The target was the bacterial phage-derived protein Gp49-like.

Target sequence: MGFIRYFPDDNSSSSNRLKKLIEEEFKNKNKKLFKRLEVELAKMDLIGADYIFSVLEEERGFNNKKKKIVVLESNFYELRVPKQSKEGVFRVYFTIFPDNKKIMILDAEYKTEKEPKRLEPARNKLKRLKKEAGWNE

Starting binder sequence: EEEEEEDEIRLVRVRRLLRAIIAILAETGNREAYAEFLRALRNYDDYEDFARALRRLLRIFRRAGEEEEEEEEQ

A model of the two together, with the target as the first chain:
């Protein structure tokens, strides 16, 4: 039905732990911002990559403080909720399937410190996904 | 708990409105309307504001469809 998939996209005993983290634990980190994150995820799930492409096009030329979606590397993106905050920021790391419709969420965090903690794990998951799934990006 | 339940109801409502608009856009094949829809989506991150915007867009798209049907009948 929806376009979002969560890494790893299989039915192992640890499958969907990332989905549970986002849906069940993030609301306890910051309830107000979590509501905003849910809206963004709903857009991604129901519209798919077209929503991402639309945001990227609109934000071309913006400095990073004003961007909702940051391009980290080829086909590696970061959703920020909110764009900038002194309190904390939800960061969702994702990539787009070769069909240019489905979205794979690789990792996520509620960042309150200067250094992101889940960026490198997400990058490593993307490398594994490309190698194992044969994605050409 | 009560606030959490209200948020779930609001999210369901938002998803339902999105599906309705997507269905209309798919039926008409109007690429410009789809682009306008995507642009509108970028500006809303609050459930109530988003739902209100989606309802307005839904009315606009339904009226456009009615006008097209009237032209075909003539």
């Amino acid at each position: 039905m929806g376009f979002i998939r969560y890494f790893p996209d299989d039915n192992s005993s640890s499958s969907n732990r990332l989905k549970k983290l986002i849906e069940e634990e993030f609301k306890n980190k910051n309830k107000k911002l979590f509501k905003r994150l849910e809206v963004e995820l709903a857009k991604m799930d129901l519209i798919g990559a077209d929503y991402i492409f639309s945001v990227l096009e609109e934000e071309r030329g913006f400095n990073n403080k004003k961007k909702k979606i940051v391009v980290l590397e080829s086909n590696f993106y970061e959703l920020r909720v909110p764009k900038q905050s002194k309190e904390g920021v939800f960061r969702v790391y994702f990539t787009i399937f070769p069909d240019n419709k489905k979205i794979m969420i690789l990792d996520a965090e509620y960042k309150t410190e200067k250094e992101p903690k889940r960026l490198e794990p997400a990058r490593n998951k993307l490398k594994r996904l490309k190698k194992e799934a044969g994605w050409n990006e | 708990e009560e606030e959490e339940e209200e948020d779930e109801i609001r999210l369901v409502r938002v998803r339902r409105l999105l599906r309705a608009i997507i269905a209309i856009l798919a039926e008409t094949g109007n690429r410009e309307a789809y682009a306008e829809f995507l642009r509108a989506l970028r500006n809303y991150d609050d459930y109530e504001d988003f739902a209100r915007a989606l309802r307005r867009l839904l009315r606009i798209f339904r009226r456009a469809g009615e006008e097209e049907e009237e032209e075909e009948e003539q």

Every structure and outcome here was computed rather than measured, so each effect on binding is at best a plausible estimate.

## Mutant 1: position 3

The edit p.Glu3Gly left predicted binding essentially unchanged. It removed an acidic side chain near the start of the binder's first helix. Neither the starting design nor the mutant could be placed reliably on the target, so there were no contacts to compare. The starting design remained the best design so far.

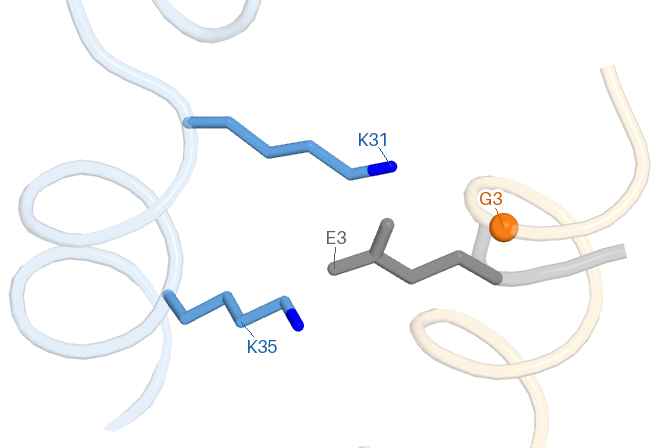
The p.Glu3Gly site with target Lys31 and Lys35, showing the old side chain in gray, the new one in orange and target residues in blue. In every panel, a dashed line is a polar contact in that particular model; the text counts only contacts that most of the models share.

## Mutant 2: position 19

With p.Arg19Tyr, predicted affinity fell. An aromatic ring replaced a long, positively charged side chain in the first helix. The binding mode was uncertain both before and after, so the loss could not be traced to any contact, and Arg19 stayed.

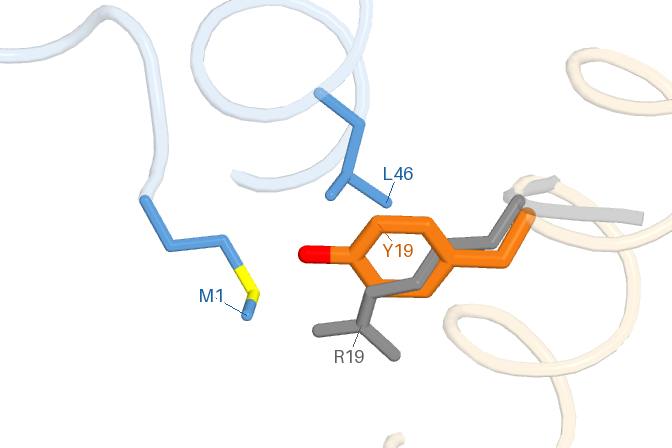
The p.Arg19Tyr site with target Met1 and Leu46.

## Mutant 3: position 34

Predicted binding was reduced by p.Tyr34Phe, in the binder's second helix. The edit kept the ring and removed only its hydroxyl, which hinted that this group was useful. Without a trustworthy complex for either design, no partner could be assigned to it. The tyrosine was retained.

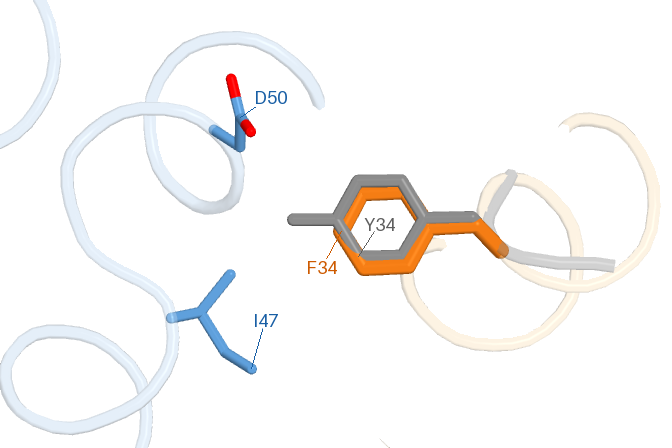
The p.Tyr34Phe site with target Ile47 and Asp50.

## Mutant 4: position 3

The edit p.Glu3Ala made no real difference to predicted binding. Alanine suits a helix much better than glycine does, yet this mutant also failed to settle on the target, and it was set aside.

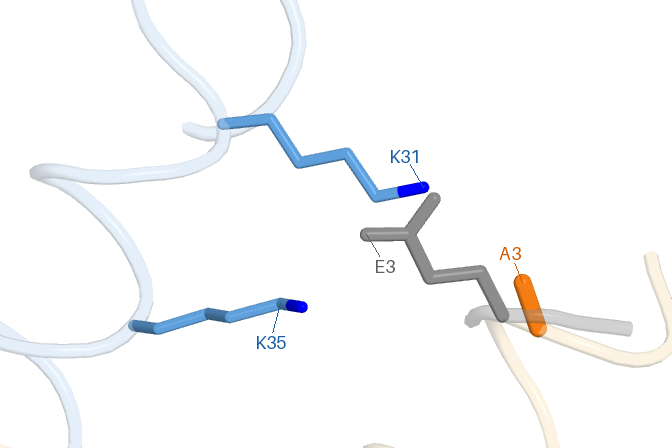
The p.Glu3Ala site with target Lys31 and Lys35.

## Mutant 5: position 3

Predicted affinity held level with p.Glu3Asp, which kept the negative charge on a shorter side chain. The binder's placement was still unresolved. Since glycine, alanine and aspartate had all behaved like glutamate, position 3 was probably not what held the starting design back, and it was left as it was.

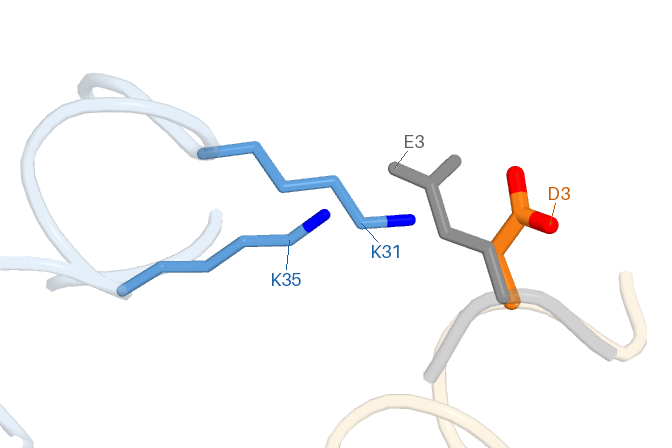
The p.Glu3Asp site with target Lys31 and Lys35.

## Mutant 6: position 47

With p.Tyr47Pro, predicted affinity rose. The binder now took up a well-defined position, with Pro47 lying against target Lys35 and Val39.

Position 47 sat at the beginning of the binder's third helix. Proline disrupts the middle of a helix but is often comfortable in its first turn, where no backbone NH is needed for helical hydrogen bonding. It may have stiffened this junction, or the bulky tyrosine may have obstructed docking. This mutant became the best design so far.

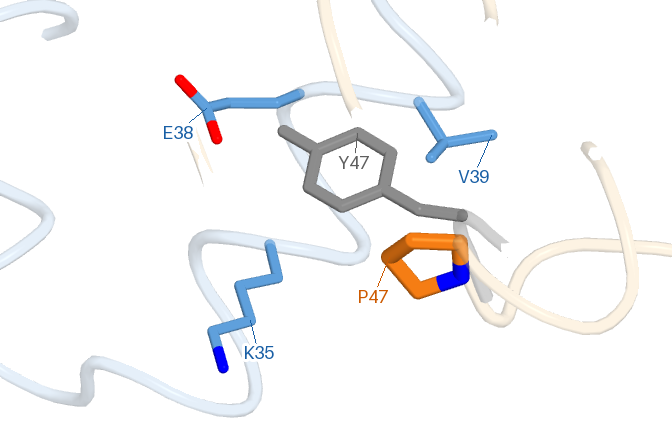
The p.Tyr47Pro site with target Lys35, Glu38 and Val39.

## Mutant 7: position 4

Predicted binding was improved by p.Glu4Asp. Near the start of the first helix, Glu4 had only grazed target Lys31, whereas Asp4 formed a salt bridge with it. The neighboring binder Glu3 gained a salt bridge to the same lysine.

The charge had not changed, so the benefit probably came from geometry, with the shorter side chain holding its carboxylate where the lysine could meet it. Asp4 was carried forward alongside Pro47.

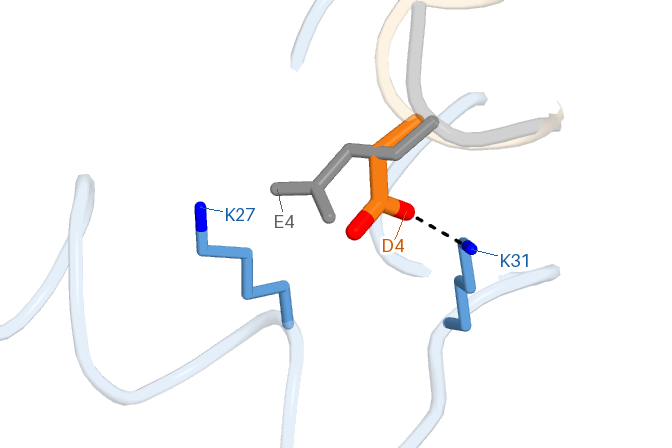
The p.Glu4Asp site with target Lys27 and Lys31.

## Mutant 8: position 22

The edit p.Ile22Val reduced predicted binding. From the first helix, Ile22 had rested on target Leu46. Valine, one carbon smaller, lost that contact and merely brushed target Ile47. This nonpolar patch seemed to need the full reach of isoleucine, which was kept.

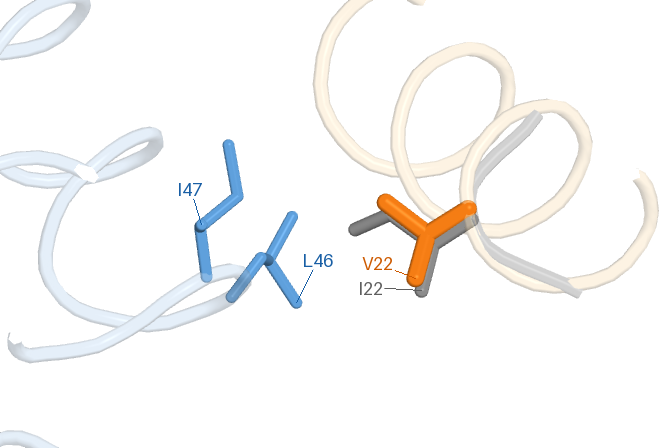
The p.Ile22Val site with target Leu46 and Ile47.

## Mutant 9: position 15

Predicted affinity fell steeply with p.Arg15Trp. In the first helix, Arg15 had done two jobs, packing against target Ala42 and Leu46 while forming a salt bridge with target Asp45. With tryptophan there, the complex could no longer be modelled with confidence.

Arginine suits the border between nonpolar and acidic surface because it has a flexible carbon chain and a charged tip. A rigid indole could not supply the charge and may also have been too broad. Arg15 stayed.

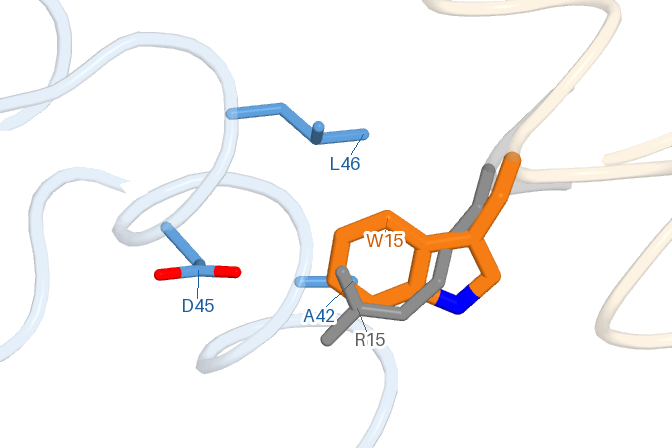
The p.Arg15Trp site with target Ala42, Asp45 and Leu46.

## Mutant 10: position 11

With p.Leu11Arg, predicted binding was reduced. Leu11, in the first helix, had packed against target Glu38, and arginine turned that contact into a salt bridge. Elsewhere, however, packing was lost between binder Asp7 and target Lys35, binder Leu41 and target Tyr51, and binder Pro47 and target Val39.

The longer side chain may have shifted how the binder sat, costing more than an ion pair could repay. The edit was dropped.

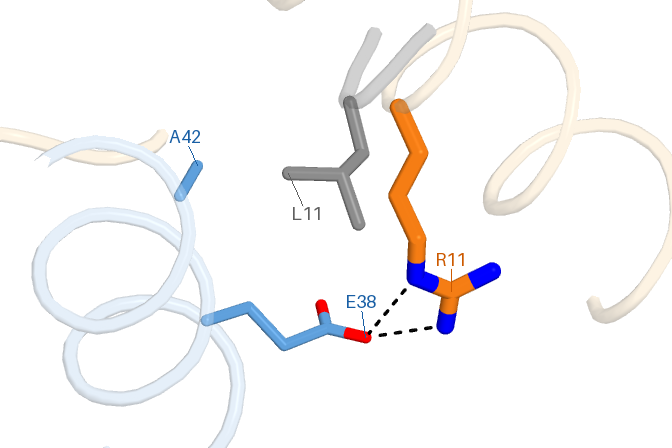
The p.Leu11Arg site with target Glu38 and Ala42.

## Mutant 11: position 42

Predicted binding was about the same after p.Arg42Gln. In the second helix, Arg42 had packed on target Val55 and Glu58 and made a backbone hydrogen bond to target Lys68, but it also lay near the like charge of target Lys83.

Glutamine kept the packing, removed the like-charge pairing and hydrogen-bonded to target Ser54, including its backbone. The Lys68 bond disappeared, as did the contact of binder Leu41 with target Ile47. Gains and losses apparently cancelled, and the best design so far kept its arginine.

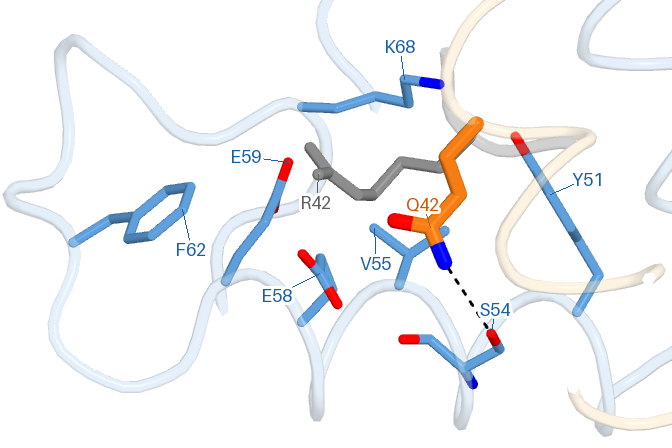
The p.Arg42Gln site with target Tyr51, Ser54, Val55, Glu58, Glu59, Phe62 and Lys68.

## Mutant 12: position 34

The edit p.Tyr34Ala caused a large fall in predicted affinity. In the best design so far, Tyr34 both lay against target Asp50 and hydrogen-bonded to it. Alanine could do neither, and the mutant had no dependable binding mode.

The tyrosine therefore looked like an anchor for the second helix and was retained. Because ring and hydroxyl went together, this mutant alone could not separate their contributions.

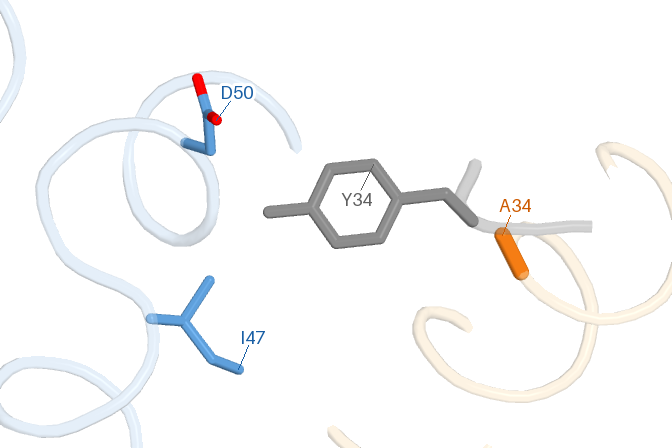
The p.Tyr34Ala site with target Ile47 and Asp50.

## Mutant 13: position 18

Predicted affinity fell with p.Leu18Ile, although both residues packed from the first helix onto target Leu46. Binder Glu3 lost its salt bridge to target Lys31, and binder Leu38 came away from target Asp50. Meanwhile binder Arg42 left the vicinity of target Lys83 and gained a hydrogen bond to target Ser54 and a salt bridge to target Glu58.

These mixed changes did not clearly explain the loss. Isoleucine branches closer to the backbone than leucine and may have fitted the helix or the interface less well. Leu18 stayed.

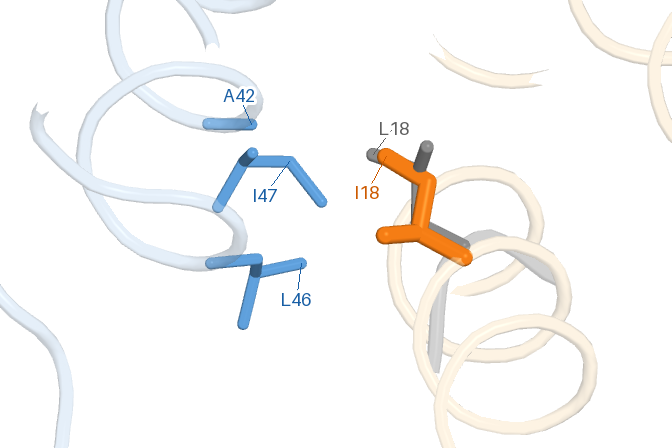
The p.Leu18Ile site with target Ala42, Leu46 and Ile47.

## Mutant 14: position 42

The edit p.Arg42Phe left predicted binding effectively unchanged. Phenylalanine preserved the packing on target Val55 and Glu58 and the backbone hydrogen bond to target Lys68. It also reached target Glu59 and brought no charge near target Lys83, while binder Glu3 lost its salt bridge to target Lys31.

Charged, polar and aromatic residues had now performed alike here, suggesting that their shared packing mattered more than the chemistry at the tip. The edit was not adopted.

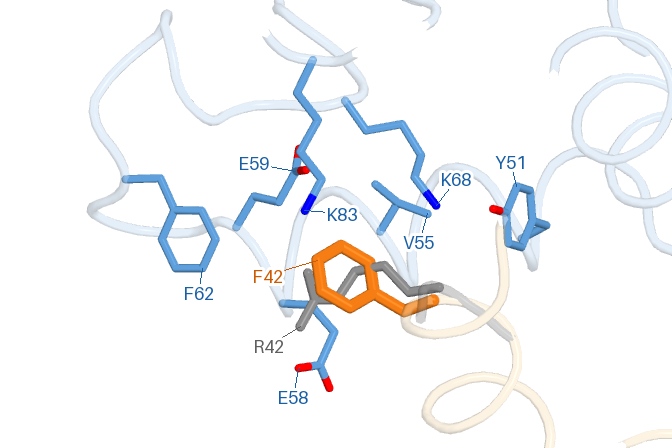
The p.Arg42Phe site with target Tyr51, Val55, Glu58, Glu59, Phe62, Lys68 and Lys83.

## Mutant 15: position 11

Predicted binding was sharply reduced by p.Leu11Tyr. Tyrosine still packed on target Glu38, as leucine had. One helical turn along, binder Arg15 lost contact with target Ala42, while binder Phe37 gained contact with target Ile47.

So modest an exchange hardly accounted for so large a drop, though a rigid ring may have been awkward to accommodate between the helices. The leucine was kept.

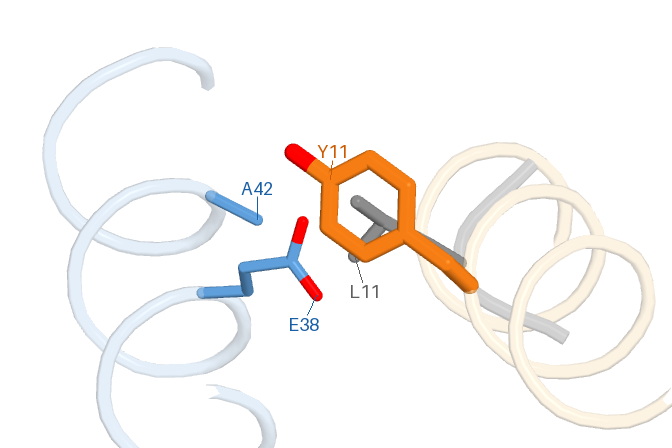
The p.Leu11Tyr site with target Glu38 and Ala42.

## Mutant 16: position 11

With p.Leu11His, predicted affinity fell a long way. Histidine also maintained the packing on target Glu38. Binder Glu3 lost a salt bridge to target Lys35, and binder Leu38 lost contact with target Asp50. Binder Phe37 met target Ile47, and binder Arg42 traded its proximity to target Lys83 for a hydrogen bond to target Ser54 and a salt bridge to target Glu58.

All the replacements at position 11 had touched Glu38, disturbed other contacts and done worse, the rings most of all. Leucine's compact aliphatic shape probably seated the helix best, and it stayed.

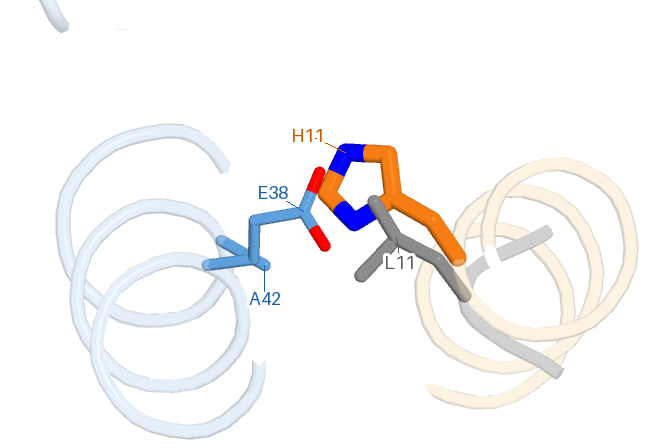
The p.Leu11His site with target Glu38 and Ala42.

## Mutant 17: position 46

Predicted affinity rose substantially with p.Asp46Thr. Neither residue made a lasting contact with the target from this loop, just before the third helix. Elsewhere, binder Leu18 gained packing on target Lys43, and binder Leu38 gained a backbone hydrogen bond to target Ser54. Binder Arg10 no longer sat near the like charge of target Lys35. Against that, binder Glu3 lost its salt bridge to Lys35, and binder Arg15 left target Ala42.

The effect was presumably indirect. Threonine can cap a helix, but so can aspartate, so a subtler change in loop shape or the removal of a negative charge may have been responsible. The mutant, which also carried Asp4 and Pro47, became the best design so far.

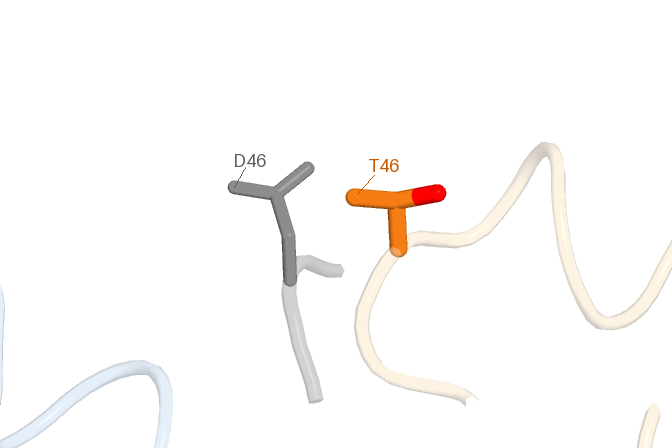
The p.Asp46Thr site, with no target residue near enough to be drawn.

## Mutant 18: position 34

In this new background, p.Tyr34Phe greatly reduced predicted binding. Tyr34 had still been packing on target Asp50 and hydrogen-bonding to it, whereas the phenylalanine mutant could not be docked with any certainty.

Only the hydroxyl had been removed, so its bond to the Asp50 carboxylate was probably central to the anchor. That reading also fitted the losses with alanine and with phenylalanine in the starting design. Tyr34 was retained.

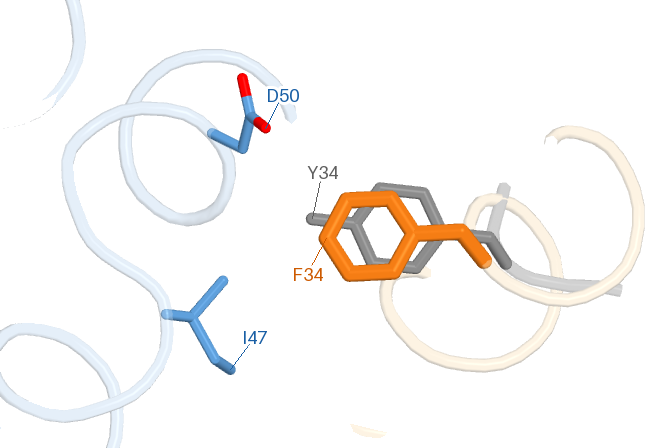
The p.Tyr34Phe site with target Ile47 and Asp50.

## Mutant 19: position 22

The edit p.Ile22Ala lowered predicted affinity markedly. Ile22 had covered target Leu46 and Ile47, but alanine made only glancing contact with Ile47. The contacts of binder Leu18 with target Lys43 and binder Leu38 with target Ile47 also went, along with the salt bridge from binder Glu3 to target Lys31.

A new salt bridge from binder Asp4 to target Lys35 did not compensate, nor did packing of binder Arg15 on target Ala42 and binder Arg42 on target Ser54. As with valine, a smaller side chain seemed to leave the nonpolar patch underfilled, and the edit was discarded.

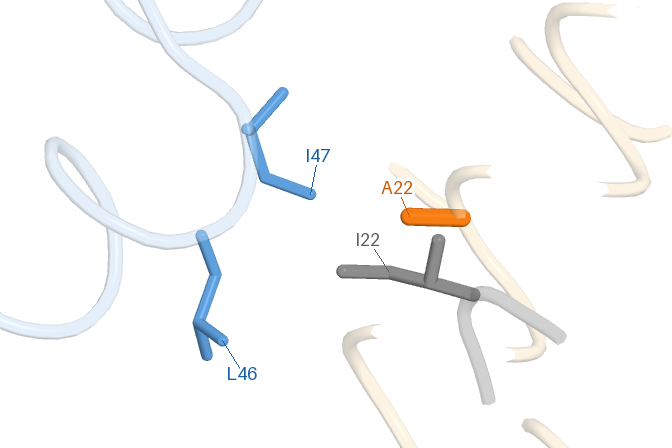
The p.Ile22Ala site with target Leu46 and Ile47.

## The final design and what the target wanted

The best design overall was mutant 17, combining p.Glu4Asp, p.Asp46Thr and p.Tyr47Pro. Its predicted binding was far better than that of the starting design, and its interface was modelled with confidence.

Final binder sequence: EEEDEEDEIRLVRVRRLLRAIIAILAETGNREAYAEFLRALRNYDTPEDFARALRRLLRIFRRAGEEEEEEEEQ

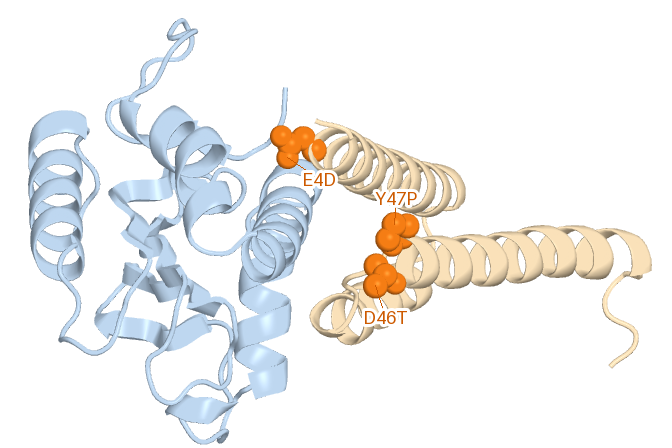
The whole final complex, with the target in pale blue, the binder in pale orange and the side chains that differ from the start as orange spheres.

The predictions favored a nonpolar center, with binder Leu18 and Ile22 on the target surface formed by Lys43, Leu46 and Ile47, and binder Leu11 against target Glu38. Binder Val14 and Phe50 covered target Val39, and binder Leu38 and Leu41 converged on target Ile47, although these positions were never varied.

Around that center, the predictions favored well-placed polar partners: a tyrosine hydroxyl at binder position 34 for target Asp50, and an arginine at 15 for target Asp45. At the binder's acidic N-terminal end, Asp4 paired with target Lys27 and Lys31, supported by Glu3 on Lys31 and Asp7 on Lys35. Threonine at 46 and proline at 47 were preferred at the entry to the third helix, probably for their effect on the binder's shape. Position 42 was tolerant, accepting arginine, glutamine or phenylalanine against target Val55.

The predictions argued against shrinking binder Ile22, swapping Leu18 for isoleucine, removing the Tyr34 hydroxyl, or putting rings at positions 11, 15 or 19. They also argued against arginine at 11, where a new salt bridge came at the expense of packing elsewhere.